Researcher: How does a binder grip a site where greasy side chains lie among acidic ones? Covering the former pays, but burying a carboxylate without a partner costs energy. Our site is on the 4-vinyl reductase 4VR domain-containing protein of a Candidatus Helarchaeota archaeon.

Target sequence: MVEETREDIEMRVLEDIQYILNYEPRAIGAESALYFSKMNIIKPIAVNAYPNIYSDIVQRFERDEAYRRLKMLGLREAKFLYTSLPNYLKKPQKFTEIFREVAQSHLSSTLIFKDKVKEDKKLKGFKIRVEKCFFCSEVTVFEDIDIPYCIPNAGVYENMYNIKSLYNEEGRDPRLIRIDAIKSAKFDGDFCEYQVVVLD

Starting nanobody, numbered sequentially along the chain: QVQLVETGGGLVQPGGSLRLSCTASGFTSSNEYLTWYRQAPGKQRELVAVINQKTGRPNYTDSVRGRFTISRDNTKNMVYLQMNSLKPEDTAVYYCNVLADISWGQGTQVTVSS

Predicted complex (target, then binder):
Amino acid sequence: MVEETREDIEMRVLEDIQYILNYEPRAIGAESALYFSKMNIIKPIAVNAYPNIYSDIVQRFERDEAYRRLKMLGLREAKFLYTSLPNYLKKPQKFTEIFREVAQSHLSSTLIFKDKVKEDKKLKGFKIRVEKCFFCSEVTVFEDIDIPYCIPNAGVYENMYNIKSLYNEEGRDPRLIRIDAIKSAKFDGDFCEYQVVVLD
Amino acid sequence: QVQLVETGGGLVQPGGSLRLSCTASGFTSSNEYLTWYRQAPGKQRELVAVINQKTGRPNYTDSVRGRFTISRDNTKNMVYLQMNSLKPEDTAVYYCNVLADISWGQGTQVTVSS
């Protein structure tokens, strides 16, 4: 897996913020992301379509490319959610509260923080453990595949935090993170698990 | 109100160089990215380069990395974009801004013509 650097993540997050701030939900001839979000149709489509999307991507692409494509779905979803939630973007938030809100509000899940890692009294990482979410609870059995199932959720958690952190810039440097899926309840037992790495 | 004035655009041959300048007045914020954007005809405005106001750390989009350099004069409220090895694809109106501001100046035209 090719790991994104802080510089790569920072530039993508800056581009996402520019997109969010310039988003015009009434663009010509197209339904806005805000409208779709308010109709609450995205969740049923994700549940019913994602098993096929996952299967297609993991079968057609090499492991690293498949992972990247699946994560991009979640990174994009977080960006689009902020186009529907302009006041939420502007509101500062405690580091861990955004993960709890995303898990509860958008993924119908609860989460536990685990395995905190510090170096020189600075937080360097931790794990997020999440009970089975709607991605897992409605899906059929797949082939034994060496790629986690709930990778898009890692993208959602990562970008929901990074966009808000960079936009609201508290202190000297914004905290940026990388989140990767480690374990999926669908394939590997009782929980989905994500590794959080604090960048610089 | 923040006012941003871009200068230094012009016509240049491929492979040439230009230095854009941005004069900022009315700054009230302490933790903002100073940014350069560009907009080619018929395209959306895109981010080109940023500099973190507190740390001075620059960053760039991939299409300009290694060719463009963003810098600031910490004794003046000036931001610069040094543009080297210019390509026709760099033809656009260039704007400077503060990341969270939706107000835009007039911009400065850069034209790279073979």

Modeller: Nothing here is measured: structures and outcomes alike come from computation.

Researcher: Which is predicted to bind more tightly, the starting design or a candidate with Tyr33Phe in CDR1 and Asn52Trp in CDR2?

Modeller: The starting design, by far. Its Tyr33 hydrogen-bonds to target Glu10 and rests against Leu14 and Leu166, while its Asn52 only grazes Asp173 and Pro174. Phenylalanine lacks the bonding hydroxyl and tryptophan adds bulk, but the candidate has no reliable pose to show which matters.

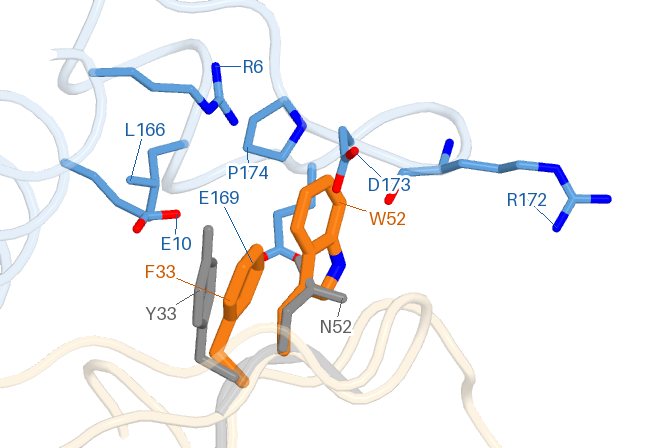
Tyr33Phe and Asn52Trp overlaid on the earlier pose near target Glu10, Leu166 and Pro174, with old side chains gray, new ones orange and target residues blue. These views use one predicted model apiece and draw its polar contacts as dashes; the text follows the consensus of the predictions, so the two can differ.

Researcher: Would Ala100Gly and Ile102Pro, in CDR3, give the target a stronger predicted partner?

Modeller: No, an equivalent one, so the incumbent stays. Both original residues just brush target Leu21. Glycine still does and proline makes no lasting contact, so little seems to be at stake.

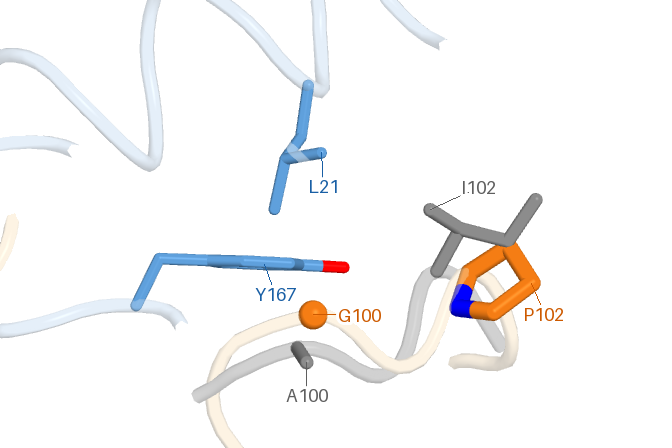
Ala100Gly and Ile102Pro near target Leu21 and Tyr167.

Researcher: How would binding shift with Arg57Thr in CDR2, plus Ile102Pro?

Modeller: It would likely weaken greatly, with no dependable pose. The proline was just tolerated, so suspicion falls on threonine. The contacts don't explain it, since binder Arg57 sits unfavorably near the target's positive Arg6.

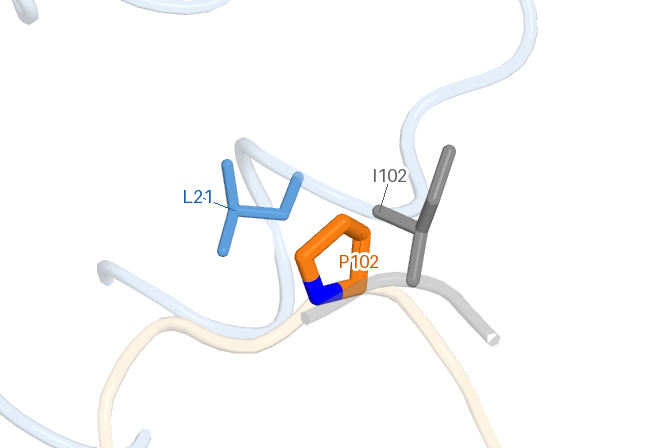
Ile102Pro near target Leu21.

Researcher: What is the expected affinity change for Lys54Ile and Asn59Tyr, both in CDR2?

Modeller: A large predicted decrease, and the pose becomes uncertain. Binder Lys54 merely skims target Gly171 and Arg172, but Asn59 hydrogen-bonds to Glu10 and the Glu7 backbone while lying against Met11. A bulky ring may not fit where that small amide does.

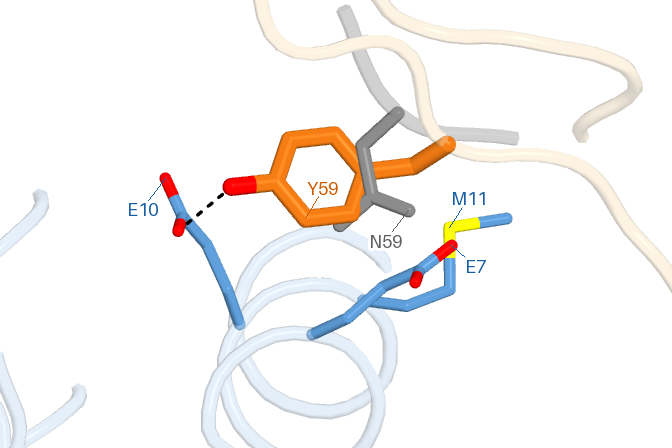
Asn59Tyr near target Glu7, Glu10 and Met11.

Researcher: I need predicted binding at least as good as the incumbent's. Does Tyr33Ile with Ala100Tyr clear that bar?

Modeller: No, it is predicted to fall far short. The new Tyr100 lies against target Tyr167 and hydrogen-bonds to the backbone there and at Leu166. But Ile33 only grazes Leu166, giving up Glu10 and Leu14. The added contacts apparently cannot compensate.

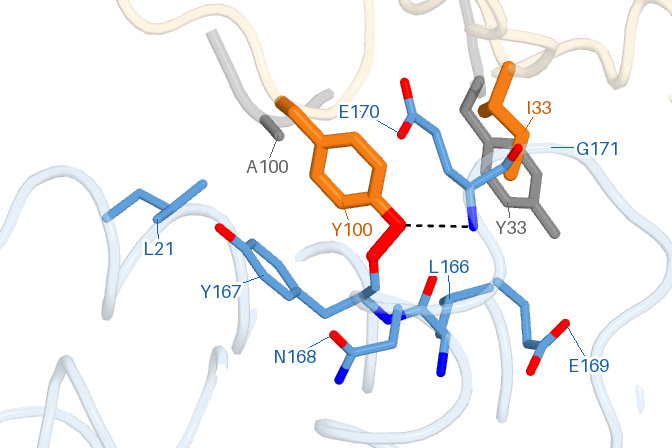
Tyr33Ile and Ala100Tyr near target Leu166, Tyr167 and Glu169.

Researcher: Compare the incumbent with a candidate carrying Arg57Val and Ala100Ile. Which should bind more tightly?

Modeller: The incumbent, by a wide predicted margin. The candidate finds no convincing pose. Valine removes a positive charge facing a largely acidic site, and isoleucine might crowd target Leu21, which alanine only brushes.

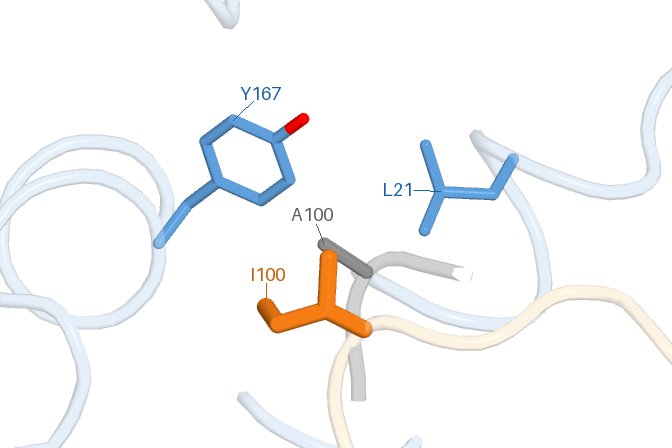
Ala100Ile near target Leu21 and Tyr167.

Researcher: Is Tyr33Phe with Leu99Ser, in CDR3, expected to make a stronger partner?

Modeller: No, a much weaker one is predicted, with no trustworthy pose. Binder Leu99 covers target Leu14 and Ile17, which little serine could hardly do. Phe33 again removes the hydroxyl, so either mutation could be responsible.

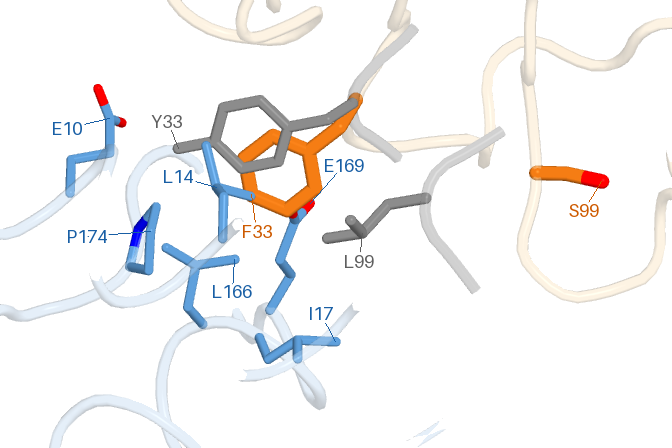
Tyr33Phe and Leu99Ser overlaid on the earlier pose near target Glu10, Leu14 and Ile17.

Researcher: How would binding shift with Glu32Lys in CDR1, plus Asn52Trp?

Modeller: It would probably strengthen, and this becomes the incumbent. Where Asn52 hardly reached the target loop, Trp52 rests on Pro174 and hydrogen-bonds to the Arg172 backbone. Binder Arg57 gains a salt bridge to Glu10. Lys32 loses its predecessor's backbone hydrogen bond to Glu169 and has no stable contact, though a positive charge may suit the acidic surroundings. Neither mutation earns sole credit, but tryptophan alone seems unlikely to explain its earlier poor showing with Phe33.

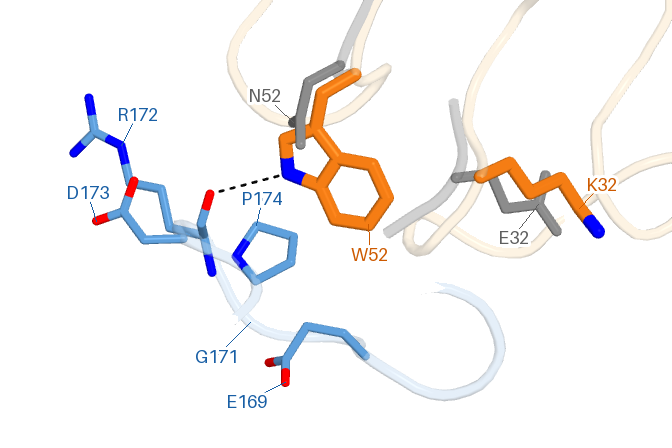
Asn52Trp and Glu32Lys near target Glu169, Arg172 and Pro174.

Researcher: What affinity change is expected from Tyr33Gly and Arg57Gln?

Modeller: A predicted decrease. Gly33 just brushes target Glu169, abandoning Glu10, Leu14 and Leu166, and Gln57 loses the salt bridge. Binder Trp52 picks up a hydrogen bond to Glu10, seemingly too little to replace a ring and a charge.

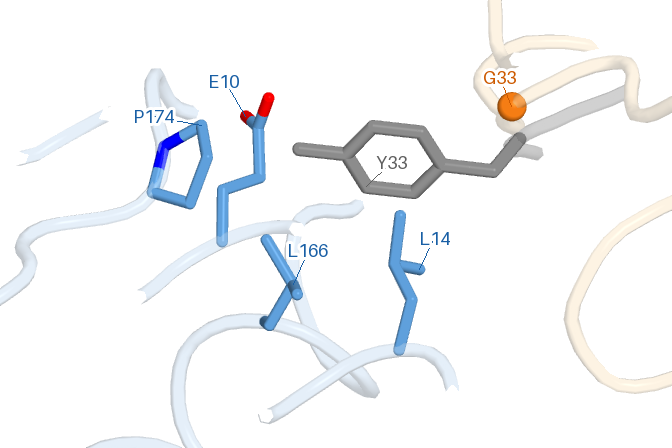
Tyr33Gly near target Glu10, Leu14 and Leu166.

Researcher: Does Asn59Asp with Ile102Arg at least match the incumbent's predicted binding?

Modeller: No, it is predicted to fall well short, without a credible pose. Aspartate keeps asparagine's size but cannot donate its hydrogen bonds, and would put negative charge beside target Glu7 and Glu10. Arginine also replaces a hydrophobic side chain now resting on Leu21.

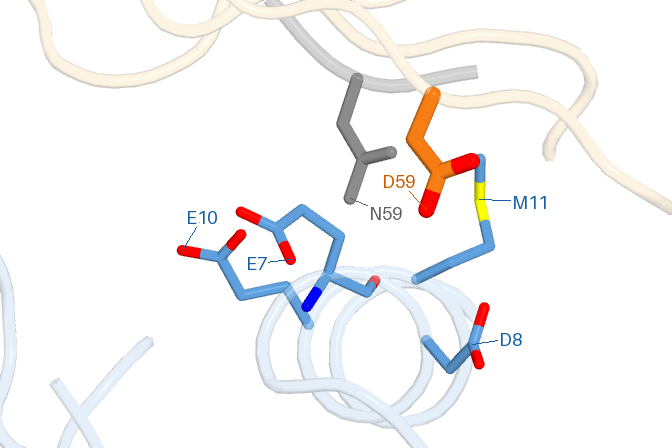
Asn59Asp near target Glu7, Asp8 and Glu10.

Researcher: Which should bind more tightly, the incumbent or a candidate with Thr55Ser and Asn59Tyr in CDR2?

Modeller: The predictions strongly favor the incumbent and cannot place the candidate reliably. Serine trims a methyl from a residue lying against target Arg172. Tyrosine, which would displace the amide bonded to Glu7 and Glu10, looks the more disruptive change.

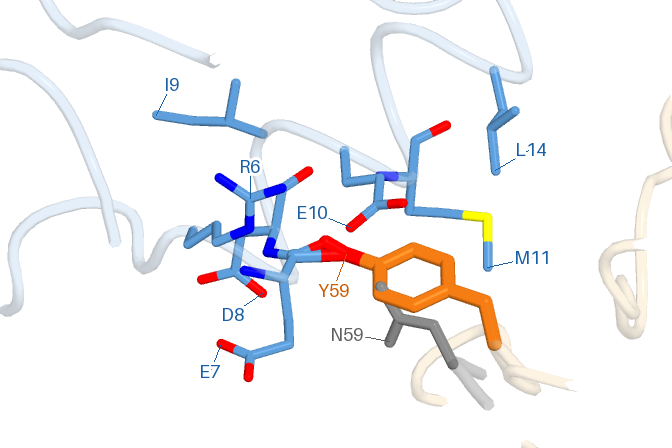
Asn59Tyr near target Glu7, Glu10 and Met11.

Researcher: Would Leu99Asn with Ile102Pro give a stronger predicted partner?

Modeller: Yes, a stronger one in the prediction, and the new incumbent. Asn99 gives up target Leu14 and Ile17 and just brushes Leu21, while Pro102 meets Asn22 instead of Leu21. Binder Tyr33 lets go of Glu10, but Lys32 hydrogen-bonds to the Tyr167 backbone, and framework Leu47 gains contact with Leu14 and a backbone hydrogen bond to Glu15. This suggests the whole interface resettles, perhaps as proline restricts CDR3, though proline brought no gain alongside Gly100.

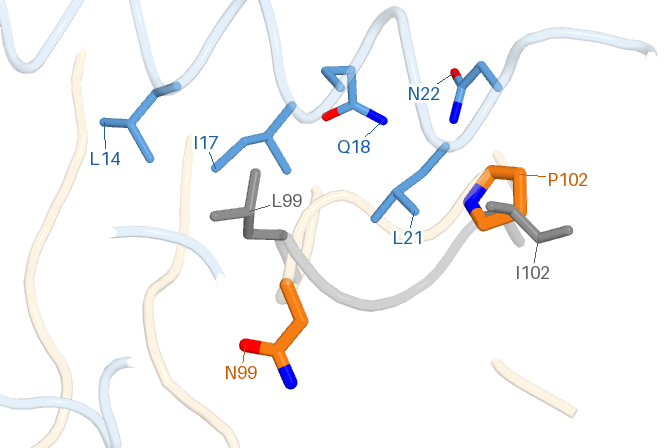
Ile102Pro and Leu99Asn near target Leu14, Leu21 and Asn22.

Researcher: How would binding shift with Ala100Tyr and Asp101Arg in CDR3?

Modeller: It would likely weaken sharply. Binder Ala100 now nestles against target Ile17 and Gln18, and both it and Asp101 hydrogen-bond to Gln18 through their backbones. Neither replacement holds a contact, and hydrogen bonds from binder Lys54 to Glu170 and Trp104 to Asn22 vanish. The added bulk may push the loop away.

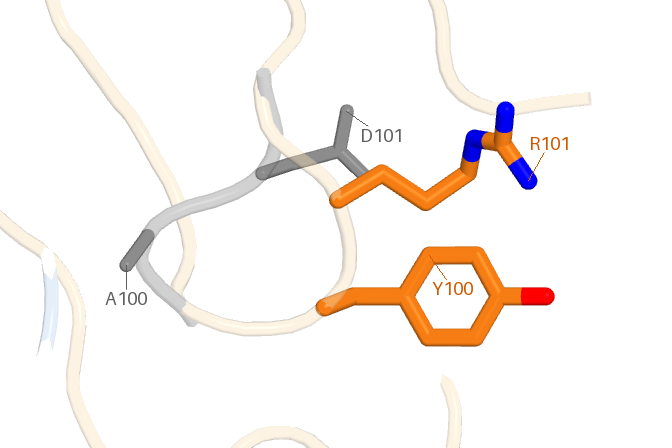
Ala100Tyr and Asp101Arg, with the old binder overlaid on the new pose and no target residue close enough to draw.

Researcher: What affinity change is expected from Asn59Gln and Ala100Leu?

Modeller: A large predicted decrease, with the pose in doubt. Glutamine keeps the amide, but its extra carbon may misalign the bonds to target Glu7 and Glu10. Leucine may overfill alanine's space beside Ile17 and Gln18.

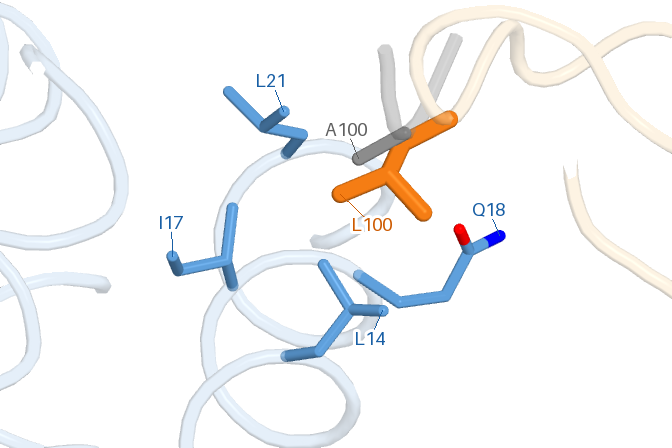
Ala100Leu near target Ile17, Gln18 and Leu21.

Researcher: Does Tyr33Trp with Arg57His reach the incumbent's predicted binding?

Modeller: Yes, it roughly matches it in the prediction, so the incumbent stays. Trp33 keeps target Leu14 and Leu166 and adds Tyr167. His57 trades salt bridges with Glu10 and Asp173 for a hydrogen bond to Asp173, and escapes the repulsion from Arg6. Each may be neutral, or they may offset each other.

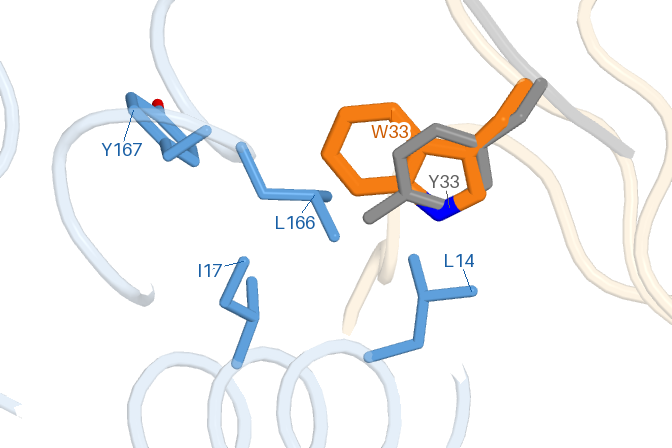
Tyr33Trp near target Leu14, Leu166 and Tyr167.

Researcher: Between the incumbent and a candidate with Asn59Tyr and Pro102Ala, which should bind more tightly?

Modeller: The incumbent is predicted to, by far, and the candidate has no settled pose. Alanine removes the ring resting on target Asn22. Tyr59 has now fared badly with three different companions, which suggests it disrupts the fit at Glu7 and Glu10.

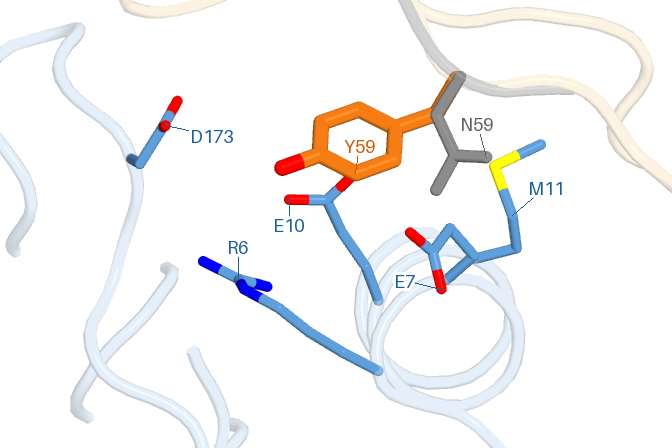
Asn59Tyr overlaid on the earlier pose near target Glu7, Glu10 and Met11.

Researcher: Would Trp52Tyr with Ala100Val make a stronger predicted partner?

Modeller: No, a much weaker one is expected. Tyr52 keeps tryptophan's hydrogen bond to target Glu10 and contact with Pro174, but loses Leu166 and Gly171. Val100 meets Leu21 instead of Ile17 and Gln18, and binder Asp101, Pro102 and Trp104 lose interactions with Gln18 or Asn22. Even modest branching may dislodge CDR3.

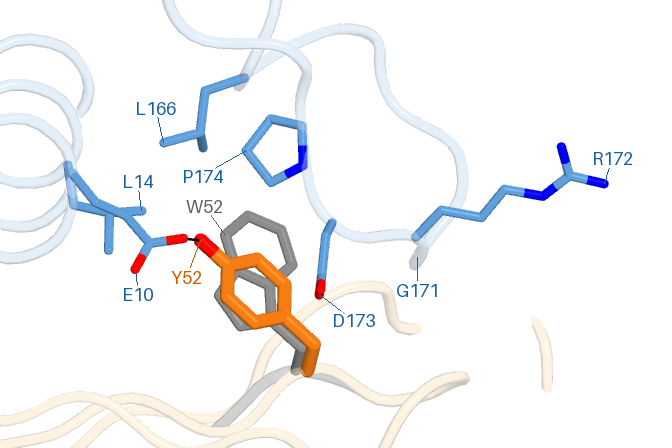
Trp52Tyr near target Glu10, Leu166 and Pro174.

Researcher: How would binding shift with Tyr33Glu and Lys54Tyr?

Modeller: It would probably weaken greatly. Glu33 barely reaches target Leu14 and loses Leu166, bringing an acid to a greasy patch. Tyr54 keeps Gly171 but loses lysine's hydrogen bond to the Glu170 backbone. Binder Ala100 also slips off Ile17, so the disturbance seems to spread.

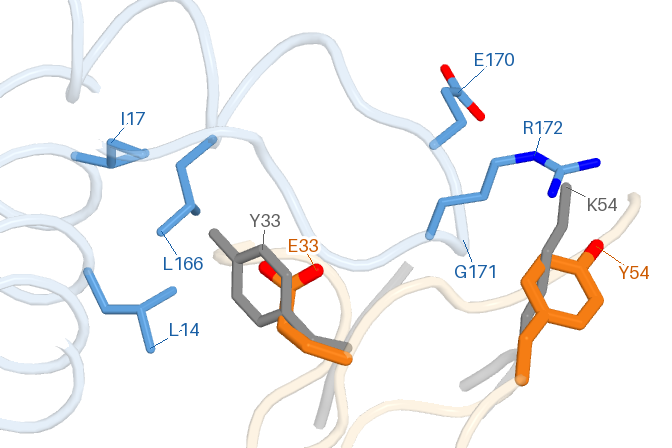
Lys54Tyr and Tyr33Glu near target Leu14, Leu166 and Glu170.

Researcher: Which design is best overall?

Modeller: The one carrying Glu32Lys, Asn52Trp, Leu99Asn and Ile102Pro. It is predicted to bind far better than the start, with moderate confidence in its interface.

Final sequence: QVQLVETGGGLVQPGGSLRLSCTASGFTSSNKYLTWYRQAPGKQRELVAVIWQKTGRPNYTDSVRGRFTISRDNTKNMVYLQMNSLKPEDTAVYYCNVNADPSWGQGTQVTVSS

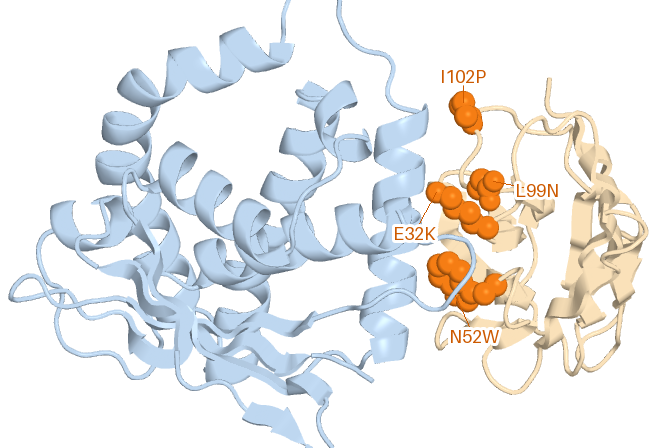
The final complex, target pale blue and binder pale orange, with side chains that differ from the start as orange spheres.

Researcher: What does this target want from a binder?

Modeller: The mutations came in pairs, so single-position lessons are inferences. The predictions favor large aromatics in the middle: tyrosine or tryptophan at binder position 33 over target Leu14 and Leu166, and tryptophan at 52 between Glu10 and Pro174. Framework Leu47 and CDR2 Val50 help cover Leu14.

Around that core they favor hydrogen-bond donors: Asn59 for target Glu7 and Glu10, arginine or perhaps histidine at 57 for Asp173, and lysines at 32 and 54 for the backbone around Glu169 and Glu170. CDR3 does best with Asn99, a small residue at 100 and Pro102, its backbone bonding to target Gln18 while framework Tyr37 and Trp104 engage Gln18 and Asn22.

They disfavor replacing Asn59, enlarging Ala100, losing the ring at 33 and adding acids beside the target's glutamates.